User: A methionine sits among acidic side chains at this site on a UbiC transcription regulator-associated domain-containing protein from Sphingomonas. How should I read changes to an antibody Fv against it?

Target: MYALYFRDLSSRESVTIHKSERLAMDELAARVRLGWLDTLGPRSLDPDVMISRYFETEPAYYSIVKISIRKRNQDI

Starting Fv: VH: EVQLQQSGAELVKPGASVKLSCTASGFGFNDPQVHWVKQRPEQGLEWIGRIFRYWDSTKYDPKFQGKATITADTSSNTAYLQLSSLTSEDTAVYYCARGTFPYYWGQGTTLTVSS VL: DIVLTQSQKFMSTSVGDRVSVTCKASQNVRNFLAWYQQKPGQSPKALIYSASNRQSGVPDRFTGSGSGTDFTLTISNVQSEDLAEYFCQQRYGDPLTFGGGTKLEIK

The two are predicted to dock like this:
């Protein structure tokens, strides 16, 4: 399981949970497309370029981290 | 702080291939992209390409198509640059660089192609 | 390809001076321009991203300005350790490209 943290260009934050890093990145790309601003220029059809342009602009930020599925394991 | 450690200097003969490495340490590895850059005196900095690990996507400057192959091993936080059919034009310092924003550069690897 | 032109290959200055390094892009790159410092014998170090944002740990005397096609890195109160080559880079489109560099000499 993977957690996607996303802060958009308006500093709004969200966390979503995904089965894989690819699925997390697919969700991020969808949100970037939906929230694209004209001030960033034309939205690239290449998602690598799109992501790079969006997240070069503060306050936009994201992280994808692996989540442990071991819960309530409190022994050493 | 982010640290990028590159493999050591290489001396190789024309026509051979070489595989350079770049290992990240000292940080959470959220950065999806590793870039490779070539530097020769008087030629400046040339972007070779990048790998975007989440989509298994690579992009190359057309000048390096067929010359360079970029791969990554996420389990070891290591990216690789393979250069094939080496000529004297490939003699350079090669840098890895990481980040959508961050401009973390490795120390460089000197490649010398000599007969 | 997007060509970045740094018209001055060499600049000479003195400690305490103000110097400006220019970079001109062949097409509109919005604010997707970075500045790097490379000291002799070292790898490049990021100074500025998004045209005007200072990277963490970079002294306040380094400022970036401009957008679109015309960009400037200004170094105020130049110090002896600012002896370096300075490069602009565009991150707007592939292939990513660098300016030719400007070597700053300190008298």
């Amino acid at each position: 399981m993977y957690a996607l943290y996303f802060r958009d260009l308006s500093s709004r934050e969200s966390v979503t949970i995904h089965k894989s890093e690819r699925l997390a990145m697919d969700e991020l790309a969808a949100r970037v497309r939906l929230g694209w601003l004209d001030t960033l220029g034309p939205r690239s059809l290449d998602p690598d370029v799109m992501i790079s342009r969006y997240f070069e602009t503060e306050p936009a930020y994201y992280s994808i981290v692996k989540i442990s599925i071991r819960k309530r394991n409190q022994d050493i | 702080e982010v640290q990028l450690q590159q493999s050591g200097a290489e001396l190789v003969k024309p026509g051979a291939s070489v595989k350079l490495s770049c290992t990240a340490s000292g940080f959470g590895f959220n950065d999806p992209q590793v870039h490779w850059v070539k530097q020769r005196p008087e030629q400046g900095l040339e972007w070779i390409g990048r790998i975007f690990r989440y989509w298994d996507s690579t992009k190359y400057d057309p000048k390096f198509q067929g010359k360079a192959t970029i791969t990554a091993d996420t389990s070891s936080n290591t990216a690789y640059l393979q250069l094939s059919s080496l000529t004297s034009e490939d003699t350079a310092v090669y840098y890895c660089a990481r980040g959508t924003f961050p401009y973390y550069w490795g120390q460089g690897t000197t490649l010398t192609v000599s007969s | 390809d997007i060509v970045l032109t740094q018209s001055q290959k060499f600049m000479s200055t003195s400690v305490g001076d103000r110097v400006s390094v220019t970079c001109k892009a062949s097409q509109n790159v919005r604010n997707f321009l970075a500045w790097y410092q490379q000291k002799p014998g070292q790898s490049p170090k990021a100074l500025i991203y998004s045209a005007s944002n200072r990277q963490s740990g970079v002294p306040d005397r380094f400022t970036g300005s401009g957008s679109g096609t015309d960009f400037t890195l200004t170094i105020s109160n130049v110090q002896s350790e600012d002896l370096a080559e300075y490069f602009c880079q565009q991150r707007y489109g592939d292939p990513l490209t660098f300016g030719g560099g400007t070597k700053l000499e300190i008298k």

Reply: All structures and outcomes here are computed predictions, so real binding may differ. Each variant is compared with the current lead, the best design so far. Heavy and light residues belong to the antibody, numbered sequentially along each chain.

User: What does heavy tyrosine 54 to methionine do?

Reply: This CDR-H2 tyrosine rests against target Glu21, Met25 and Ile64. The variant ranks worse. It has no reliable modelled placement, so contacts cannot explain why.

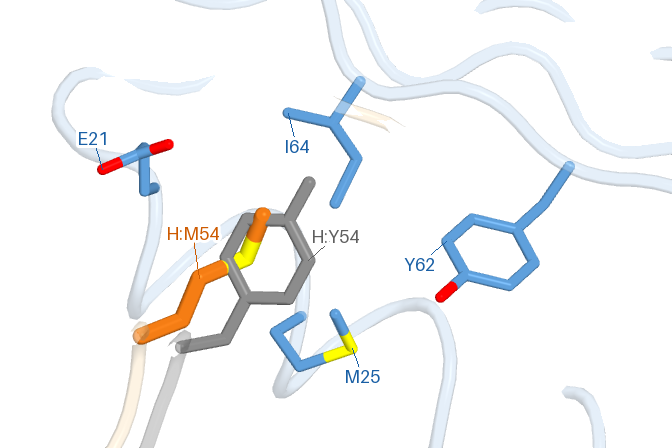
Heavy tyrosine 54 to methionine beside target Glu21, Met25 and Ile64, with the old side chain gray, the new orange and target residues blue. Here and below, any dashes link polar atoms that lie close in one sampled model; the discussion ignores those that don't recur across predictions.

User: And light tyrosine 49 to leucine?

Reply: The framework tyrosine hydrogen-bonds to target Glu58. Leucine is predicted to impair binding. The resulting geometry is uncertain, though losing the hydroxyl is a plausible cause.

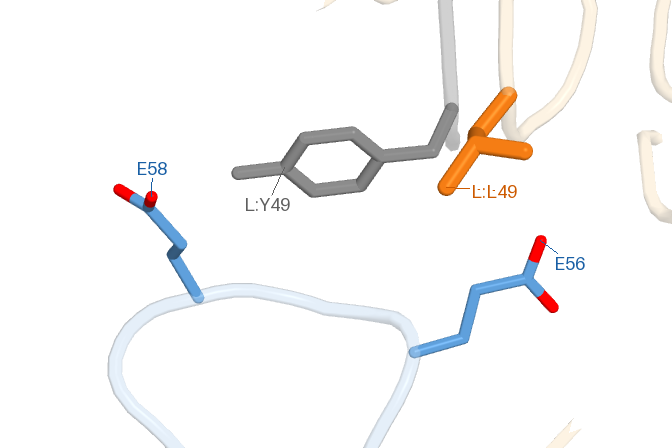
Light tyrosine 49 to leucine, near target Glu56 and Glu58.

User: What about heavy phenylalanine 52 to proline?

Reply: The ring, in CDR-H2, lies against target Met25, Asp48 and Ile51. The calculation disfavors proline. No dependable arrangement emerges, but proline may both remove packing surface and distort the loop.

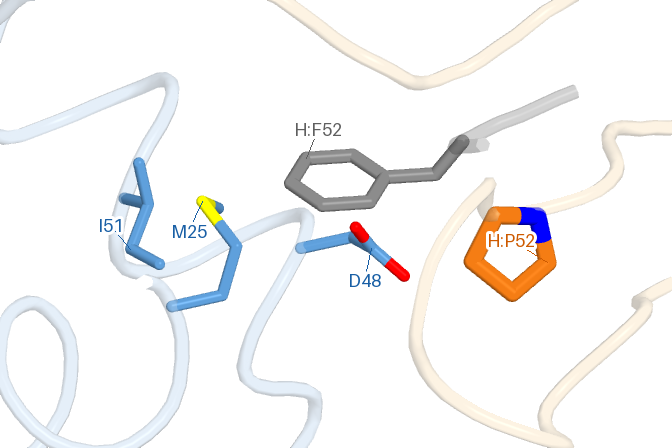
Heavy phenylalanine 52 to proline, with target Met25, Asp48 and Ile51.

User: Heavy arginine 50 to threonine?

Reply: This CDR-H2 arginine only grazes target Asp46, Asp48 and Val49. The variant ranks far worse. Its placement is unresolved; positive charge near the aspartates may matter more than the faint contact suggests.

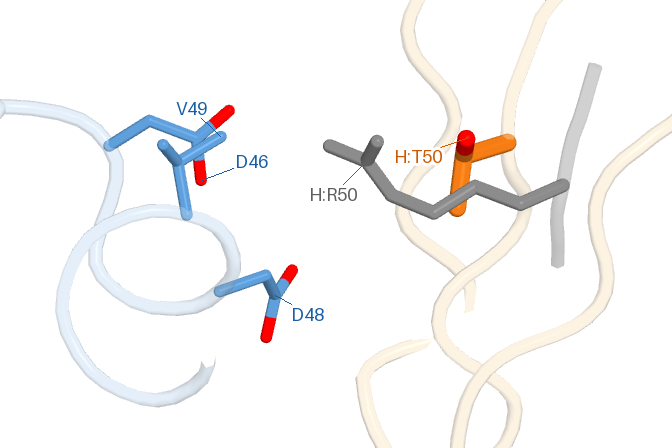
Heavy arginine 50 to threonine, near target Asp46, Asp48 and Val49.

User: How does light arginine 30 to tyrosine fare?

Reply: The CDR-L1 arginine leans on target Gly41. Tyrosine is predicted to improve binding and joins the current lead. It covers target Gly41 and Pro42, while heavy Thr100 loses contact with target Ser52. A flat ring probably suits this glycine-proline stretch, which offers no charge for arginine to pair with.

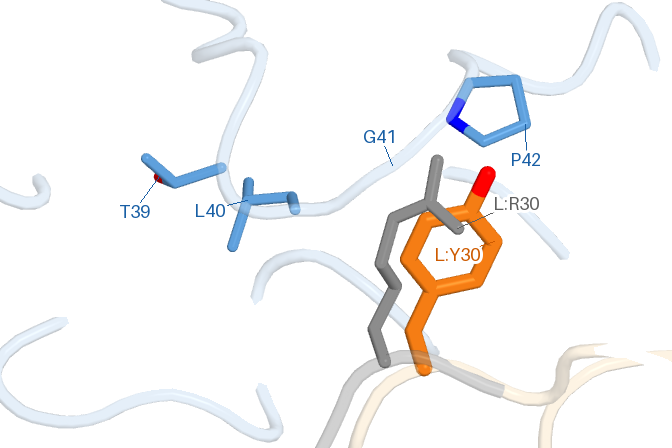
Light arginine 30 to tyrosine, beside target Gly41 and Pro42.

User: And heavy phenylalanine 52 to tyrosine?

Reply: Phenylalanine still meets target Met25, Asp48 and Ile51. This variant is a poorer predicted binder. Tyrosine touches target Asp48 and hydrogen-bonds to its backbone but leaves the two nonpolar residues, suggesting that the hydroxyl is awkward to accommodate.

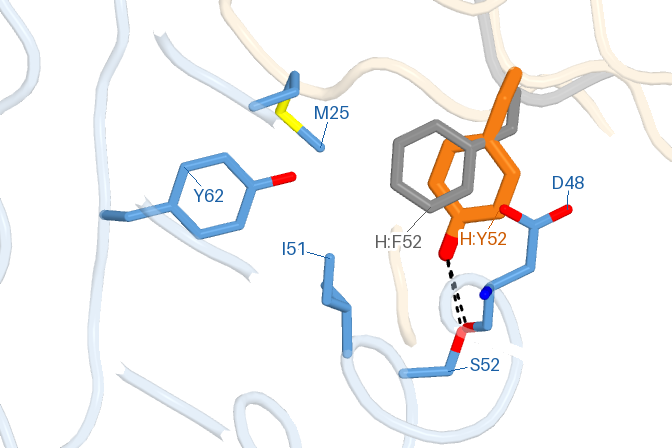
Heavy phenylalanine 52 to tyrosine, among target Met25, Asp48 and Ile51.

User: What happens with heavy phenylalanine 101 to arginine?

Reply: In the current lead, this CDR-H3 ring has no consistent target partner. The swap is favored by the calculation and is carried forward. Arginine forms a salt bridge with target Glu58, lies along target Glu56 and Glu58, and hydrogen-bonds to the target backbone at Phe55 and Ala60. A long, positive hydrogen-bond donor likely complements this acidic stretch.

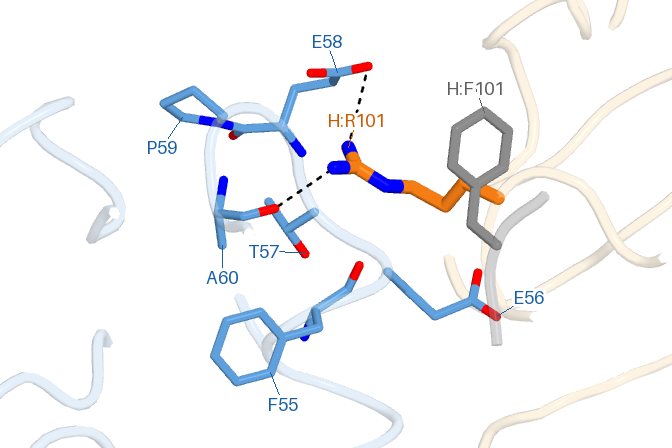
Heavy phenylalanine 101 to arginine, with target Phe55 through Ala60.

User: Heavy arginine 50 to tyrosine?

Reply: The arginine now just brushes target Asp48 and Val49. Tyrosine ranks worse. It presses against target Asp48, and light Arg91 gains packing with target Glu56, but these apparently cannot replace the positive charge.

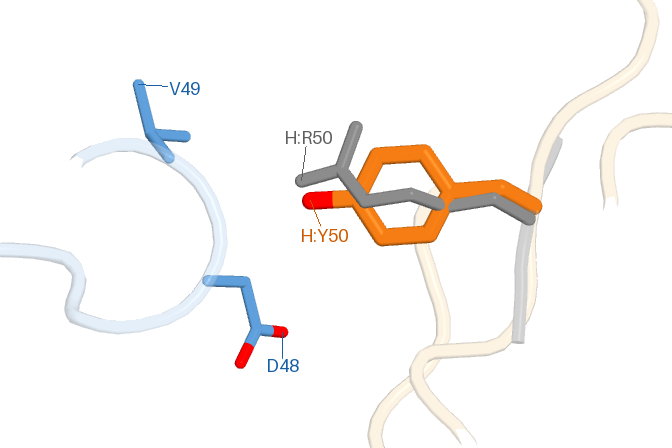
Heavy arginine 50 to tyrosine, beside target Asp48 and Val49.

User: What about light glycine 93 to alanine?

Reply: This CDR-L3 glycine scarcely reaches target Arg53. The ranking is essentially unchanged, and glycine stays. Alanine makes equally faint contact, while a salt bridge from heavy Lys59 to target Asp48 disappears without evident cost.

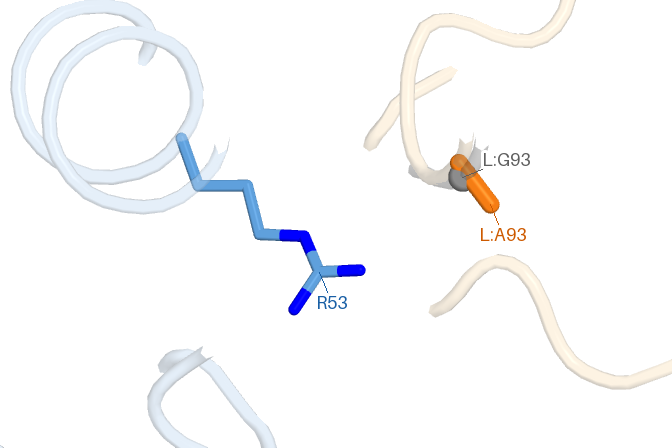
Light glycine 93 to alanine, near target Arg53.

User: Suppose heavy tyrosine 54 to methionine comes with heavy tryptophan 55 to leucine?

Reply: The tyrosine contacts target Glu21, Met25 and Ile64. The tryptophan spreads across target Arg22, Met25, Ala29, Pro47, Asp48 and Ile51, hydrogen-bonding to target Asp26 and, through its backbone, target Arg22. The pair ranks better and becomes the current lead.

Methionine keeps the tyrosine's partners, while leucine covers just target Met25, Pro47 and Asp48. Target Asp48 gains a salt bridge from heavy Arg50 and packing from heavy Ser57 and Lys59, though it loses its salt bridge to that lysine. Light Asp94 also no longer sits close to the like-charged target Asp46. Slimmer side chains may let the loop settle more favorably. Methionine alone was disfavored earlier and leucine is untested alone, so the credit belongs to the pair.

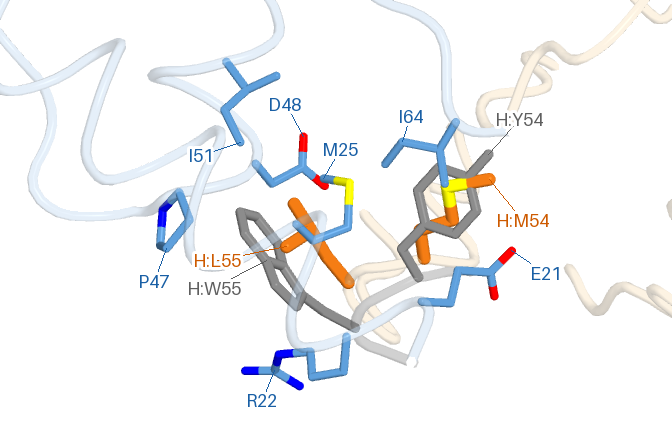
Heavy tyrosine 54 to methionine and tryptophan 55 to leucine, around target Glu21, Met25, Pro47 and Asp48.

User: And heavy serine 57 to methionine with light glycine 93 to aspartate?

Reply: The CDR-H2 serine touches and hydrogen-bonds to target Asp48; the glycine skims target Arg53. Together the swaps are predicted to impair binding. Methionine keeps contact but lacks the hydrogen bond, and light Tyr30 loses a contact it has acquired with target Leu40. These losses may outweigh new salt bridges from light Asp93 to target Arg53 and heavy Lys59 to target Asp48.

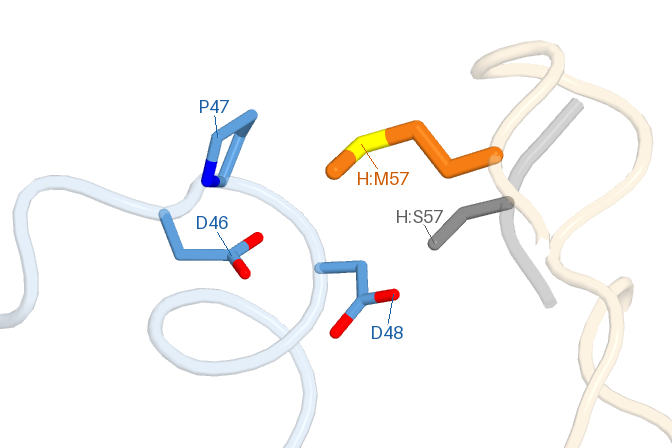
Heavy serine 57 to methionine, near target Asp46 and Asp48.

User: How about heavy phenylalanine 52 to tyrosine with light serine 50 to glutamate?

Reply: The phenylalanine sits against target Met25, Asp48 and Ile51, and the CDR-L2 serine grazes target Glu56 and Thr57. The calculation disfavors this combination. Here tyrosine keeps the ring's contacts and hydrogen-bonds to target Tyr62, while glutamate meets target Thr57 and the backbone of target Glu58. Those gains don't explain the result; burying a hydroxyl or adding negative charge among glutamates might.

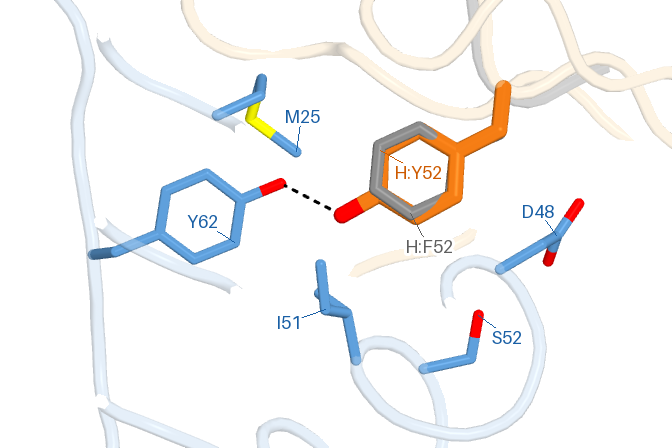
Heavy phenylalanine 52 to tyrosine, with target Met25, Ile51 and Tyr62.

User: Light phenylalanine 32 to proline?

Reply: This CDR-L1 ring touches target Leu40, Arg53 and Glu56. The variant ranks about level and is not kept. Proline retains only target Glu56, so the other contacts may contribute little.

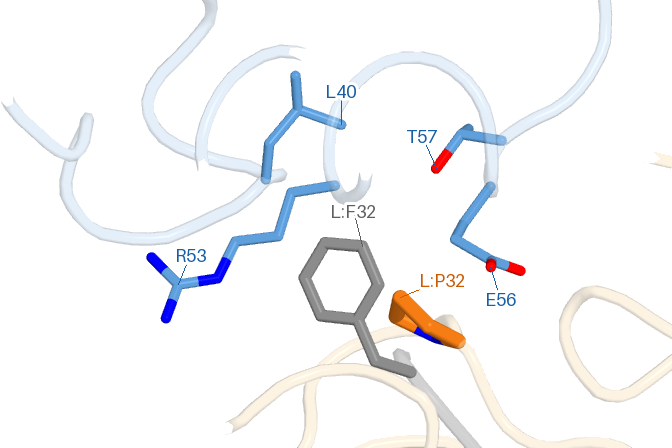
Light phenylalanine 32 to proline, among target Leu40, Arg53 and Glu56.

User: What does light tyrosine 92 to alanine do?

Reply: The CDR-L3 tyrosine lies against target Arg53 and hydrogen-bonds to it through its own backbone. Alanine gives a poorer predicted binder. The hydrogen bond survives, but the packing goes, as does light Tyr30's contact with target Leu40. The ring probably helps seat this edge of the interface.

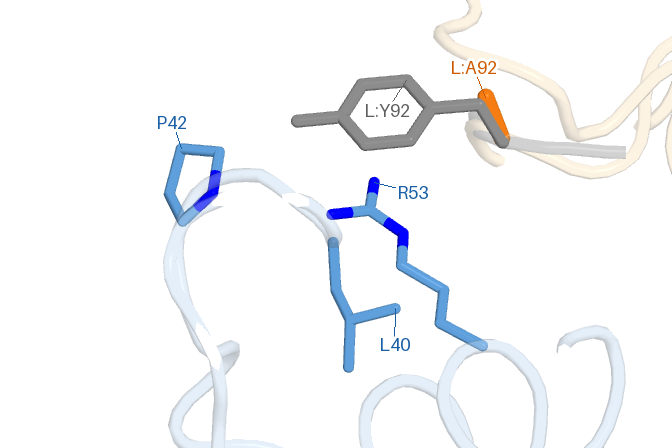
Light tyrosine 92 to alanine, near target Leu40, Pro42 and Arg53.

User: And light serine 50 to lysine?

Reply: The serine makes only glancing contact with target Glu56 and Thr57. Lysine ranks worse. It rests on target Glu56 and hydrogen-bonds to target Thr57, and light Tyr92 reaches target Pro42. However, light Arg91 loses its packing against target Glu56, and light Tyr30 against target Leu40. A long side chain of either charge may crowd this spot.

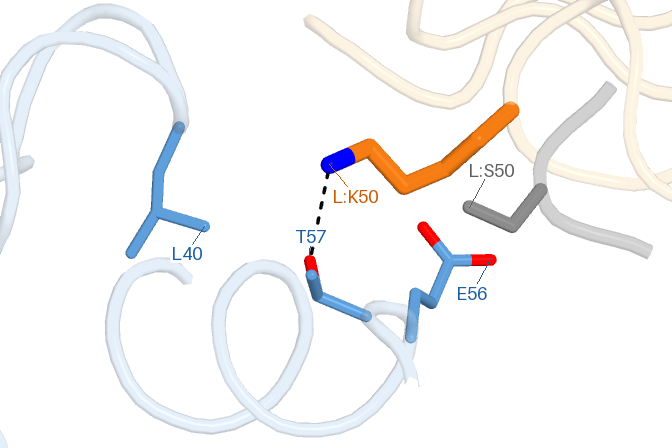
Light serine 50 to lysine, beside target Glu56 and Thr57.

User: What about heavy asparagine 30 to aspartate with heavy serine 57 to tyrosine?

Reply: The CDR-H1 asparagine hydrogen-bonds to the backbone of target Ile64, and the serine to target Asp48. This pair is strongly disfavored. Aspartate hardly reaches target Ile64, while tyrosine touches target Asp46 and Asp48 but hydrogen-bonds only to the former. Losses elsewhere include heavy Tyr103's hydrogen bond to target Glu56. Disrupted polar contacts are a likely cause, though neither swap can be singled out.

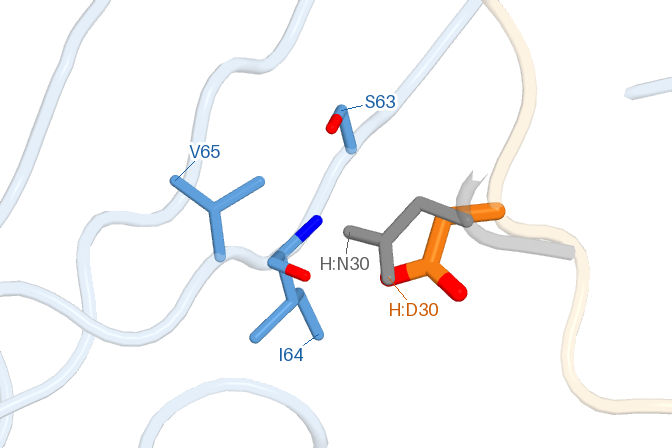
Heavy asparagine 30 to aspartate, near target Ser63, Ile64 and Val65.

User: Which design ranks best overall?

Reply: The one combining light arginine 30 to tyrosine, heavy phenylalanine 101 to arginine, heavy tyrosine 54 to methionine and heavy tryptophan 55 to leucine. It ranks far better than the start, with a confidently predicted interface.

Its sequence: VH: EVQLQQSGAELVKPGASVKLSCTASGFGFNDPQVHWVKQRPEQGLEWIGRIFRMLDSTKYDPKFQGKATITADTSSNTAYLQLSSLTSEDTAVYYCARGTRPYYWGQGTTLTVSS VL: DIVLTQSQKFMSTSVGDRVSVTCKASQNVYNFLAWYQQKPGQSPKALIYSASNRQSGVPDRFTGSGSGTDFTLTISNVQSEDLAEYFCQQRYGDPLTFGGGTKLEIK

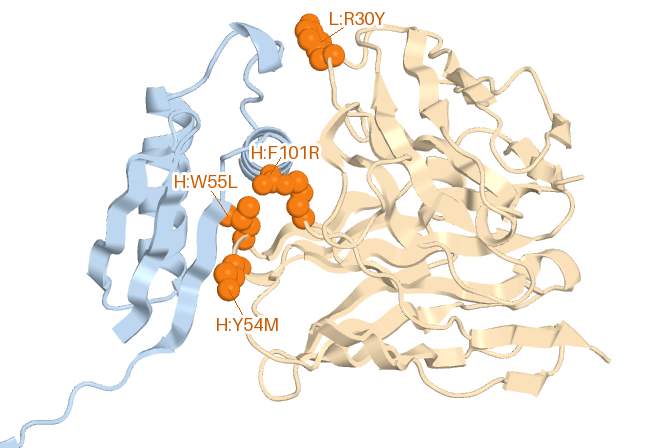
The whole final complex, target pale blue and binder pale orange, with changed side chains as orange spheres.

User: What does this target want from a binder?

Reply: The predictions favor positive side chains facing its acids: heavy Arg50 at target Asp48 and heavy Arg101 at target Glu58, which also takes a hydrogen bond from light Tyr49. Around target Met25, they favor nonpolar packing from heavy Phe52 with the heavy Met54 and Leu55 pair. Aromatic rings suit light 30, over target Gly41 and Pro42, and light 92, against target Arg53.

They argue against removing the charge at heavy 50, putting proline or tyrosine at heavy 52, or lengthening light Ser50. Paired swaps suggest, less firmly, keeping heavy Asn30 and Ser57 as small hydrogen-bond partners.